Researcher: A phenylalanine on a target helix sits amid the site, touched by both helices of a 64-residue minibinder. The target is the CipC protein from Mucoromycota, possibly a single domain of it.

The target sequence is MGHHDHHHHHSHHMNQWEQQHQQYHNTPPQHHQSHLSHELIAGAASFAAVRAYEEKCKREGRPNNHAFAKELLAGFAAAEADKLIETKGLDFLDRQKARHHAQQQVHQYYEHEYERR

The starting binder is QERPLTGAEEARHARIAREVAEKYTKRWRKIVAEEGGTMSDAELSEAFDKLLDEAMDELYAKIN

Here is the predicted structure of the unmutated complex.
């Protein structure tokens, strides 16, 4: 009967994004668009941006202000999606969708986190 | 002691965050376009982290 605390407390979005981030990095670049979708790229970008920001807040003792994070990280996640497309050498047909989806996912993550509190 | 932000303060912070985000996403896109094909994943992650640090520093400096 181990701990009944919230050891399954972390966000379902964050779990999905982490899986998408690992799937992205495990996909070799020799298959341009066939293995990568705008949804996979958006999730990988959202994980990278949010994880980086929140880890820095913890390490540096900076406040995690969700209003700031929402606006800053939506832009960073969109730019991260661009990076992920470019570094795999993809002929990107859905780049705008990946950027927009990454922005939306970050906004929704911080809005859901705020509402849960 | 814990005073919530007013609506005007929240709007100002959101505007600053959008401005900083736009500035640093332009810088990041330029780096990726010009150097991204020659950088390893580790080098790109380091460059991303550095830009994020700079963006966070600028945010906190501007909201005083």
């Amino acid at each position: 009967m181990g701990h009944h605390d919230h050891h399954h407390h972390h966000s379902h979005h964050m779990n999905q994004w982490e899986q998408q981030h690992q799937q992205y990095h495990n996909t070799p670049p020799q298959h341009h668009q066939s293995h990568l979708s705008h949804e996979l790229i958006a999730g990988a970008a959202s994980f990278a941006a949010v994880r980086a920001y929140e880890e820095k807040c913890k390490r540096e003792g900076r406040p995690n202000n969700h209003a700031f994070a929402k606006e800053l990280l939506a832009g960073f996640a969109a730019a991260e999606a661009d990076k992920l497309i470019e570094t795999k050498g993809l002929d990107f047909l859905d780049r705008q969708k990946a950027r927009h989806h990454a922005q939306q996912q970050v906004h929704q993550y911080y809005e859901h986190e705020y509402e849960r509190r | 002691q814990e005073r919530p932000l007013t609506g005007a303060e929240e709007a100002r912070h959101a505007r600053i965050a959008r401005e900083v985000a736009e500035k640093y996403t332009k810088r990041w896109r330029k780096i990726v376009a010009e150097e991204g094909g020659t950088m390893s994943d580790a080098e790109l992650s380091e460059a991303f982290d550095k830009l994020l640090d700079e963006a966070m520093d600028e945010l906190y400096a501007k909201i005083n």

Modeller: That residue is the target's Phe76. All structures and outcomes here come from computation, not from experiment. Each mutant of the binder is compared with the incumbent, the best design so far.

Researcher: Binder Ala21, in helix 1, rests against target Leu72. Is predicted binding after A21Y up, down or flat?

Modeller: Down, sharply. No reliable bound arrangement emerges. Alanine lets helices approach closely, and a tyrosine ring probably needs more room than exists here.

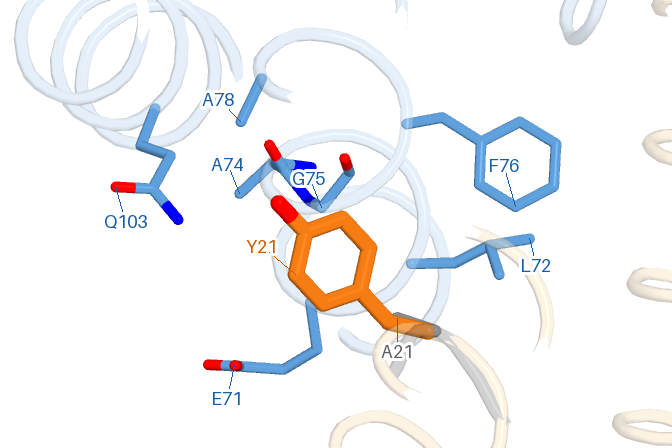
A21Y near target Leu72, Gly75 and Phe76, with the old side chain gray, the new one orange and target residues blue. Only one of the repeated predictions is pictured each time, with dashes for its possible hydrogen bonds; the text goes by what most predictions agree on, which may be fewer bonds.

Researcher: In binder helix 1, Arg18 grazes target Glu71, Ala21 meets target Leu72, and Arg29 forms a salt bridge with target Asp82. Does R18Y/A21N/R29I help or hurt predicted binding?

Modeller: It hurts, and the binder's placement becomes uncertain. Losing the salt bridge or crowding position 21 could be responsible, but the substitutions cannot be separated.

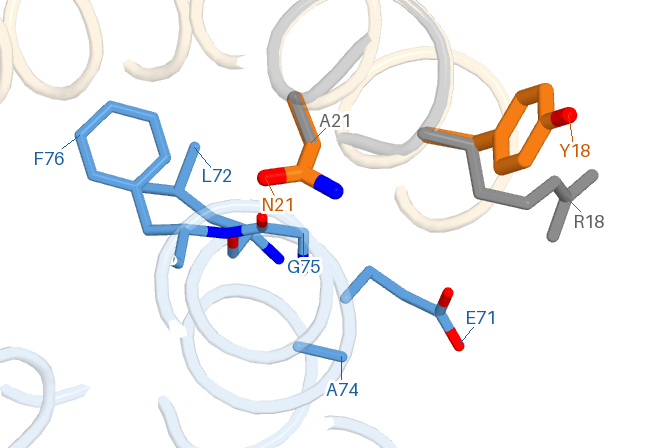
A21N and R18Y near target Glu71 and Leu72.

Researcher: Binder Asp57, in helix 2, pairs with Arg62 on a target loop. Is my colleague right that D57M is predicted to bind more poorly than the incumbent?

Modeller: Yes, and it has no dependable docking. Methionine presumably makes a poor partner for arginine, lacking both charge and a good hydrogen-bond acceptor.

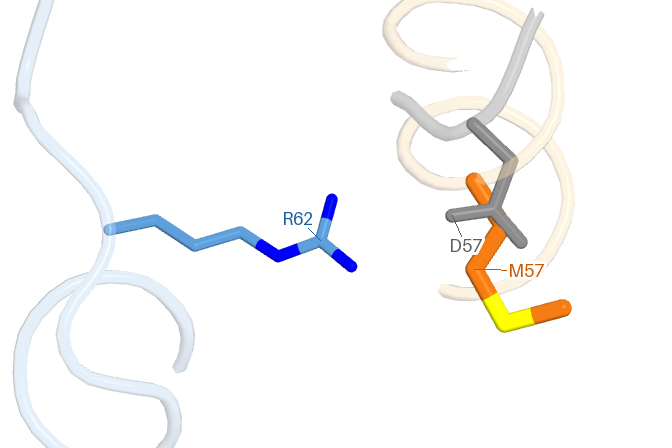
D57M beside target Arg62.

Researcher: Binder Ala14 skims target Glu71. In binder helix 2, Phe48 touches target Ala49, Ala52 and Phe76, while Ala55 touches target Leu72 and Phe76. Would A14G/F48Y/A55Q help or hurt the modelled interaction?

Modeller: Hurt, leaving the complex poorly defined. Glycine can loosen a helix, and the other substitutions bring polar groups to a nonpolar surface. Any could contribute.

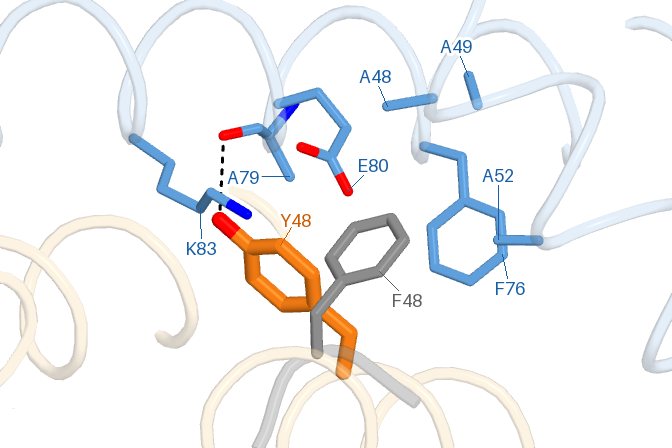
F48Y among target Ala49, Ala52 and Phe76.

Researcher: What is the expected affinity change for F48Q, which replaces that same ring against target Ala49, Ala52 and Phe76?

Modeller: None to speak of. Glutamine keeps the contact with target Phe76 but loses the alanines, so the ring seems dispensable. The incumbent stays.

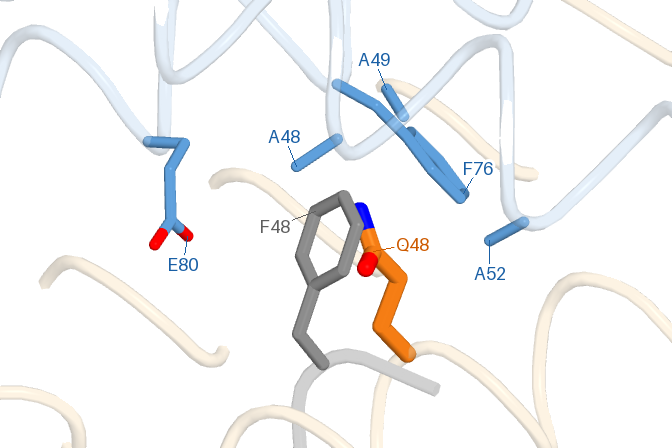
F48Q near target Ala49, Ala52 and Phe76.

Researcher: Binder Tyr24, in helix 1, lies against target Phe76. Is predicted binding after Y24D up, down or flat?

Modeller: Down, with no trustworthy placement. Short, charged aspartate probably cannot cover the target's ring as tyrosine does.

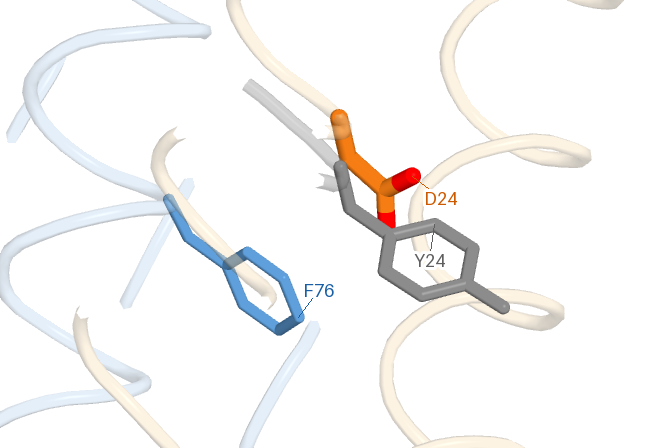
Y24D beside target Phe76.

Researcher: Binder Ala55 sits against target Leu72 and Phe76. Does A55I help or hurt in the predictions?

Modeller: It hurts, and the docking is unresolved. Isoleucine suits nonpolar neighbours chemically, so its branched bulk is the likelier problem.

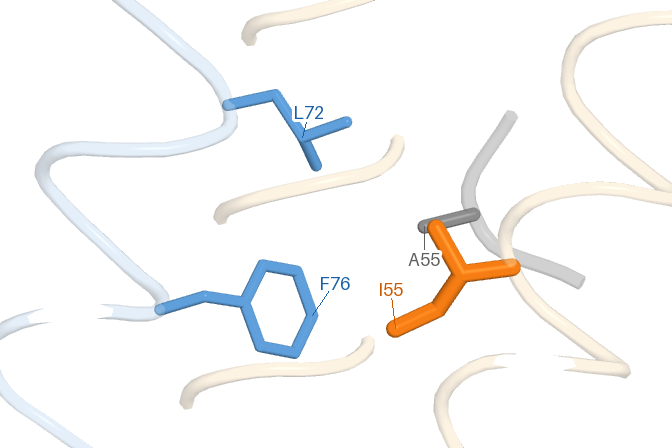
A55I beside target Leu72 and Phe76.

Researcher: My colleague thinks A55E, facing the same two target residues, has weaker predicted binding than the incumbent. Is that so?

Modeller: Yes, far weaker, without a convincing complex. Glutamate probably adds the cost of burying a charge to that of crowding.

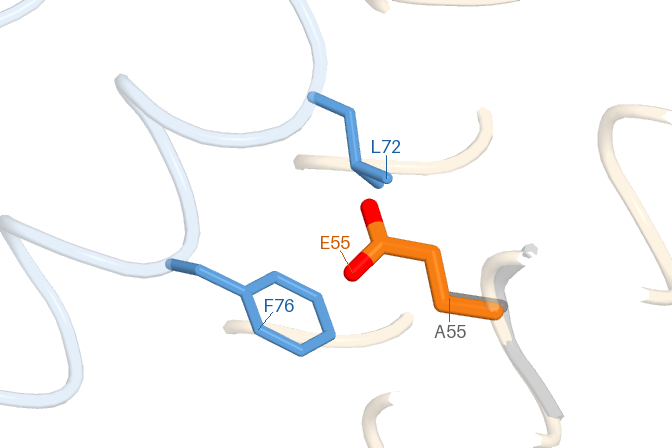
A55E beside target Leu72 and Phe76.

Researcher: Binder Leu52, in helix 2, contacts target Ala52, Tyr53, Lys56 and Phe76. Would L52D help or hurt the modelled interaction?

Modeller: Hurt. No clear binding mode remains. Despite the nearby lysine, this patch seems to need hydrocarbon packing, which aspartate cannot supply.

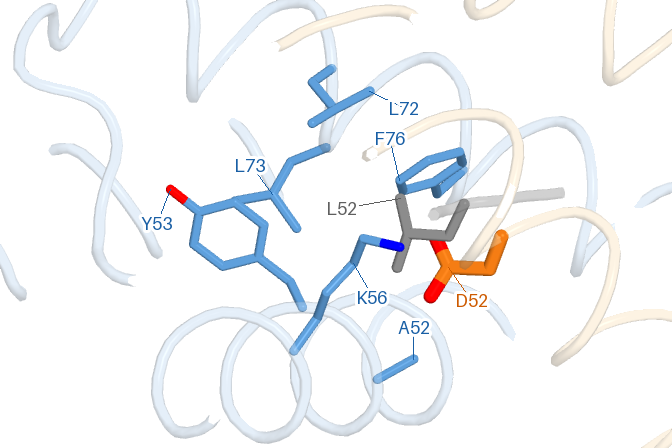
L52D among target Ala52, Tyr53, Lys56 and Phe76.

Researcher: What affinity change is expected for D57N, at the binder's salt bridge to target Arg62?

Modeller: Essentially none, so the incumbent stands. Asparagine hydrogen-bonds to that arginine, and binder Leu52 gains contact with target Leu72. Considering methionine too, a polar partner seems to matter here more than charge.

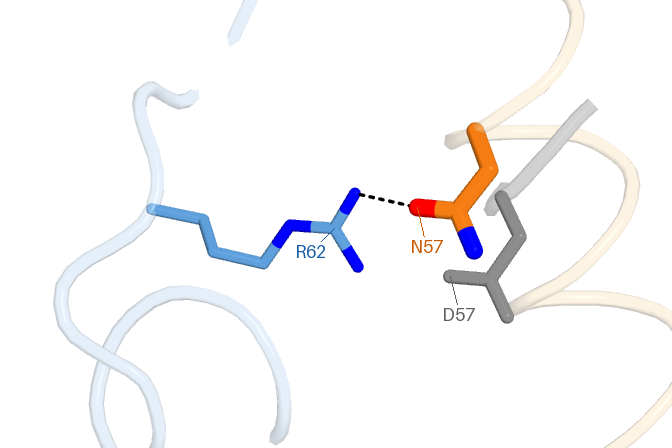
D57N beside target Arg62.

Researcher: Binder Ala14 and Asp49 lightly brush target Glu71 and Lys56 respectively, and binder Ala21 meets target Leu72. Is predicted binding after A14N/A21F/D49Y up, down or flat?

Modeller: Far down, with no settled placement. A ring at position 21 is the suspect, given A21Y, although this mutant does not isolate it.

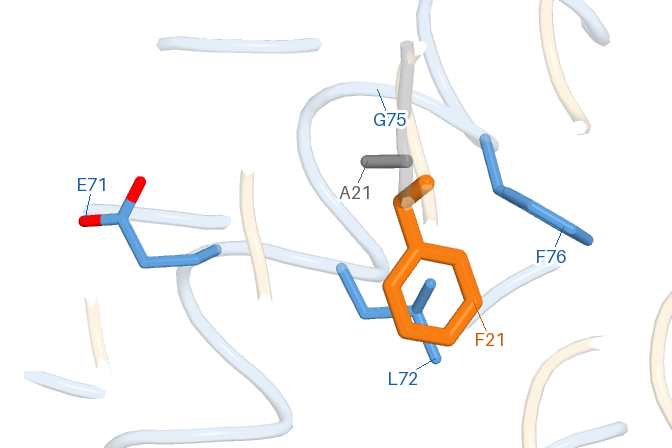
A21F near target Leu72, Gly75 and Phe76.

Researcher: Does L52Y help or hurt predicted binding, replacing the leucine that meets target Ala52, Tyr53, Lys56 and Phe76?

Modeller: It hurts, and the bound geometry is unclear. With both aspartate and tyrosine losing ground, the position appears to favor a medium-sized nonpolar side chain.

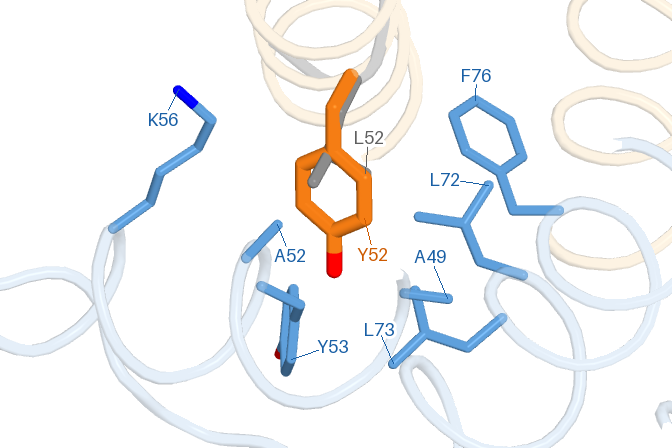
L52Y among target Ala52, Tyr53, Lys56 and Phe76.

Researcher: Binder His13, in helix 1, makes no consistent contact with the target. Is my colleague right that H13N is predicted to bind more poorly?

Modeller: No, it is predicted to bind much more strongly, and becomes the incumbent. Asparagine only grazes target Phe68, too little to explain so large a gain.

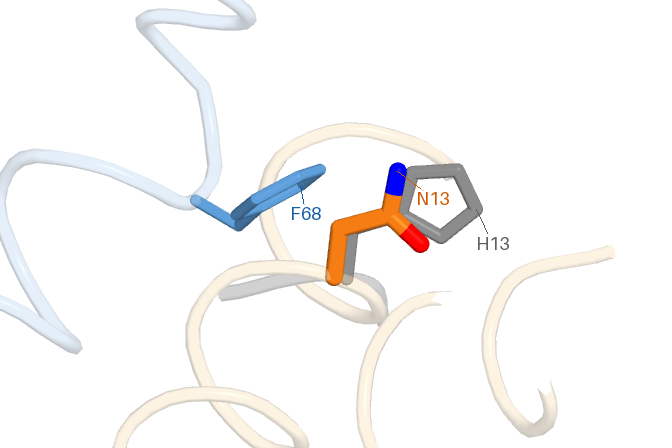
H13N near target Phe68.

Researcher: In this incumbent, binder Ala55 rests on target Phe76. Would A55V help or hurt the modelled interaction?

Modeller: Hurt, severely, leaving no credible docking. Even valine appears too bulky, consistent with the other replacements for this alanine.

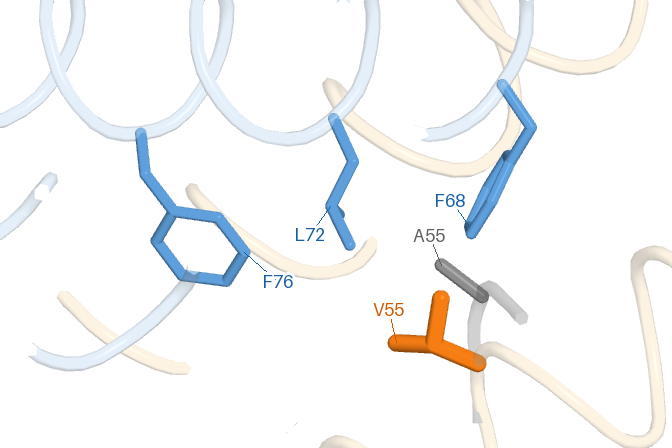
A55V near target Phe68, Leu72 and Phe76.

Researcher: Binder Trp28, in helix 1, leans on target Ala79 and Lys83. What is the expected affinity change for W28F?

Modeller: An increase, and the substitution is carried forward. Phenylalanine keeps both contacts, while binder Leu44 now reaches target Lys83. The smaller ring may let its neighbours settle closer.

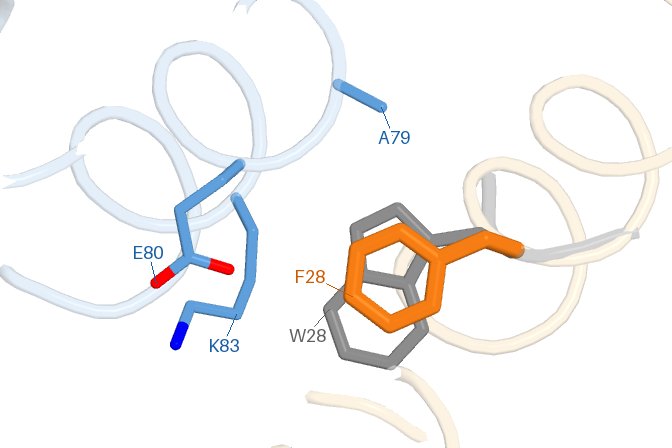
W28F beside target Ala79 and Lys83.

Researcher: Binder Glu46, in helix 2, has no lasting target contact. Is predicted binding after E46R up, down or flat?

Modeller: Flat, so glutamate stays. Arginine finds no partner on the target either, which probably explains why reversing the charge matters little.

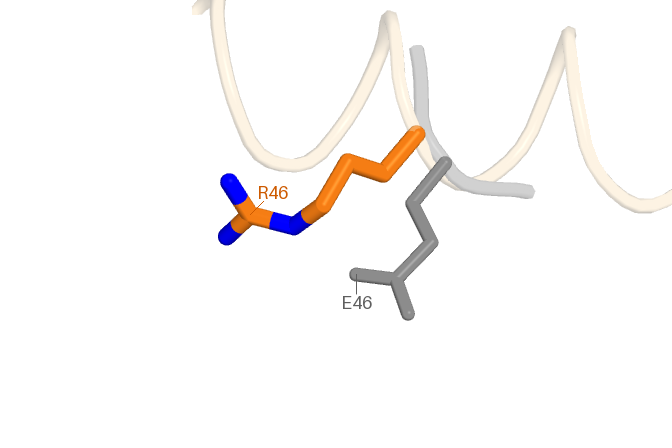
E46R, with no target residue close enough to draw.

Researcher: In binder helix 1, Glu10 makes no steady contact, Ala14 brushes target Glu71, and Val20 brushes target Leu72. Does E10I/A14K/V20L help or hurt predicted binding?

Modeller: It helps, and all three join the incumbent. Binder Lys14 lies against target Phe68 and Glu71, while binder Ile10 and Leu20 just graze target Phe68 and Leu72 respectively. Extra cover for this patch may help, though no single substitution can be credited.

Elsewhere, binder Asp53 gains a salt bridge to target Arg59, and binder Asp57 loses its bridge to target Arg62. Some nonpolar contacts also shift.

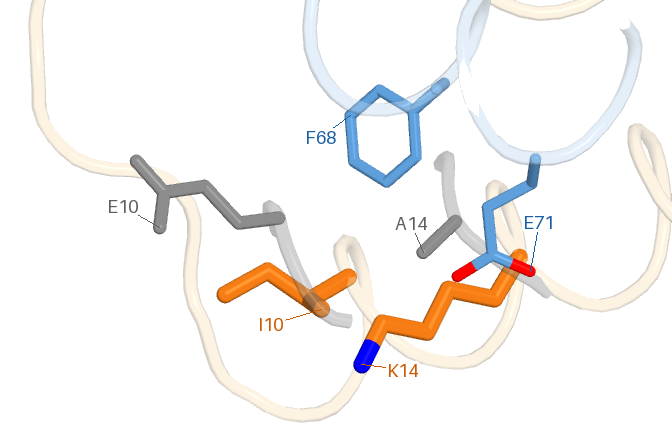
A14K and E10I near target Phe68 and Glu71.

Researcher: Binder Leu44, in helix 2, touches target Lys83. My colleague expects weaker predicted binding for L44Y. Is that true?

Modeller: Yes. Tyrosine keeps that contact and adds target Thr87, so the contacts do not explain the decline. Touching more of the target is no guarantee of improvement.

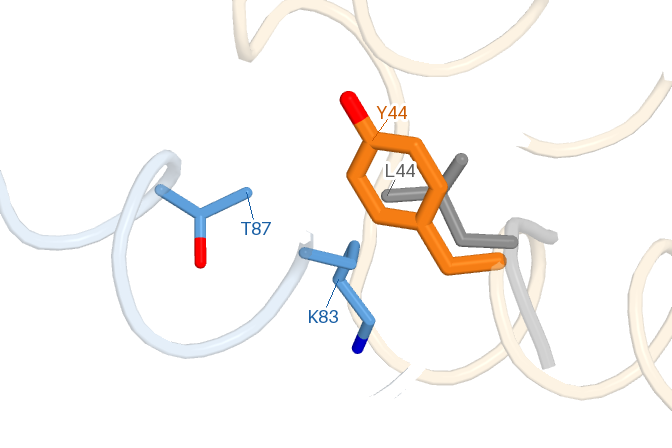
L44Y beside target Lys83 and Thr87.

Researcher: Binder Phe48 now contacts target Ala48, Ala49, Phe76 and Glu80. Would F48P help or hurt the modelled interaction?

Modeller: Hurt, greatly, and no well-defined complex results. Since glutamine is tolerated here in the starting design, the likely cause is proline disrupting helix 2, more than the missing ring.

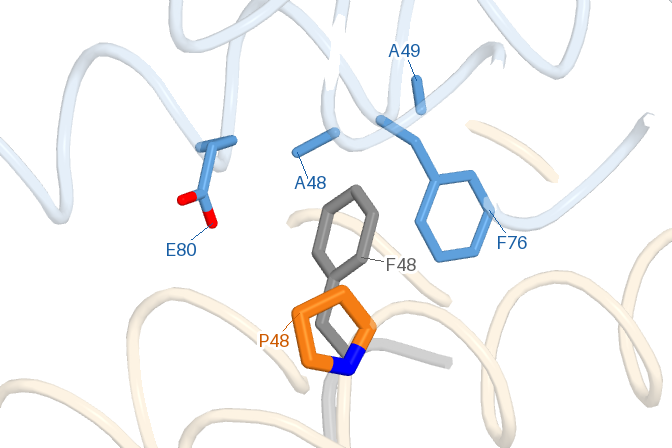
F48P near target Ala48, Ala49, Phe76 and Glu80.

Researcher: Which design is best overall?

Modeller: The one carrying E10I/H13N/A14K/V20L/W28F. It is predicted to bind far better than the start, with a confidently modelled interface.

Its sequence is QERPLTGAEIARNKRIARELAEKYTKRFRKIVAEEGGTMSDAELSEAFDKLLDEAMDELYAKIN

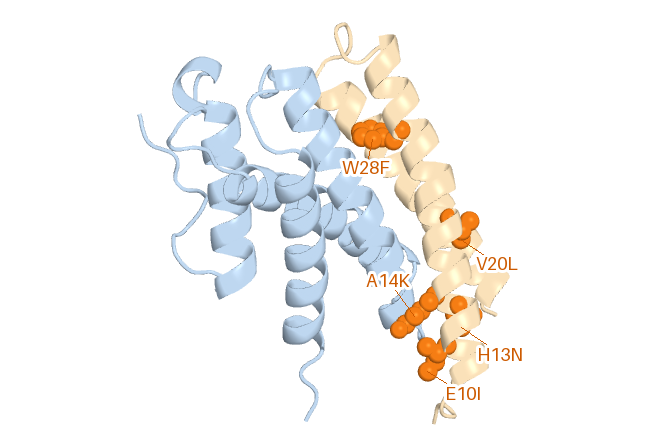
The whole final complex, with the target pale blue, the binder pale orange and side chains that differ from the start as orange spheres.

Researcher: What does this target want from a binder?

Modeller: The predictions favor close, mostly nonpolar packing over target Phe68, Leu72 and Phe76. On the binder, that means small alanines at 21 and 55, an aromatic such as Tyr24 against target Phe76, and leucine at 52. Binder Met56 and Leu59 extend this surface, though neither is varied here. Phenylalanine is preferred to tryptophan at binder position 28, and leucine to tyrosine at 44, both beside target Lys83.

Near target Phe68, the predictions favor binder Asn13, for unclear reasons, and Ile10, Lys14 and Leu20 as a group. Around the edges, the final model pairs binder Arg29 with target Asp82, and binder Asp41, Asp53 and Asp57 with the target's basic residues. In the starting design, binder position 57 accepts asparagine but fares worse with methionine, and position 48 tolerates glutamine.

The predictions argue against larger side chains at binder positions 21 and 55, acidic ones at 24, 52 and 55, tyrosine at 52, and proline within the helix at 48.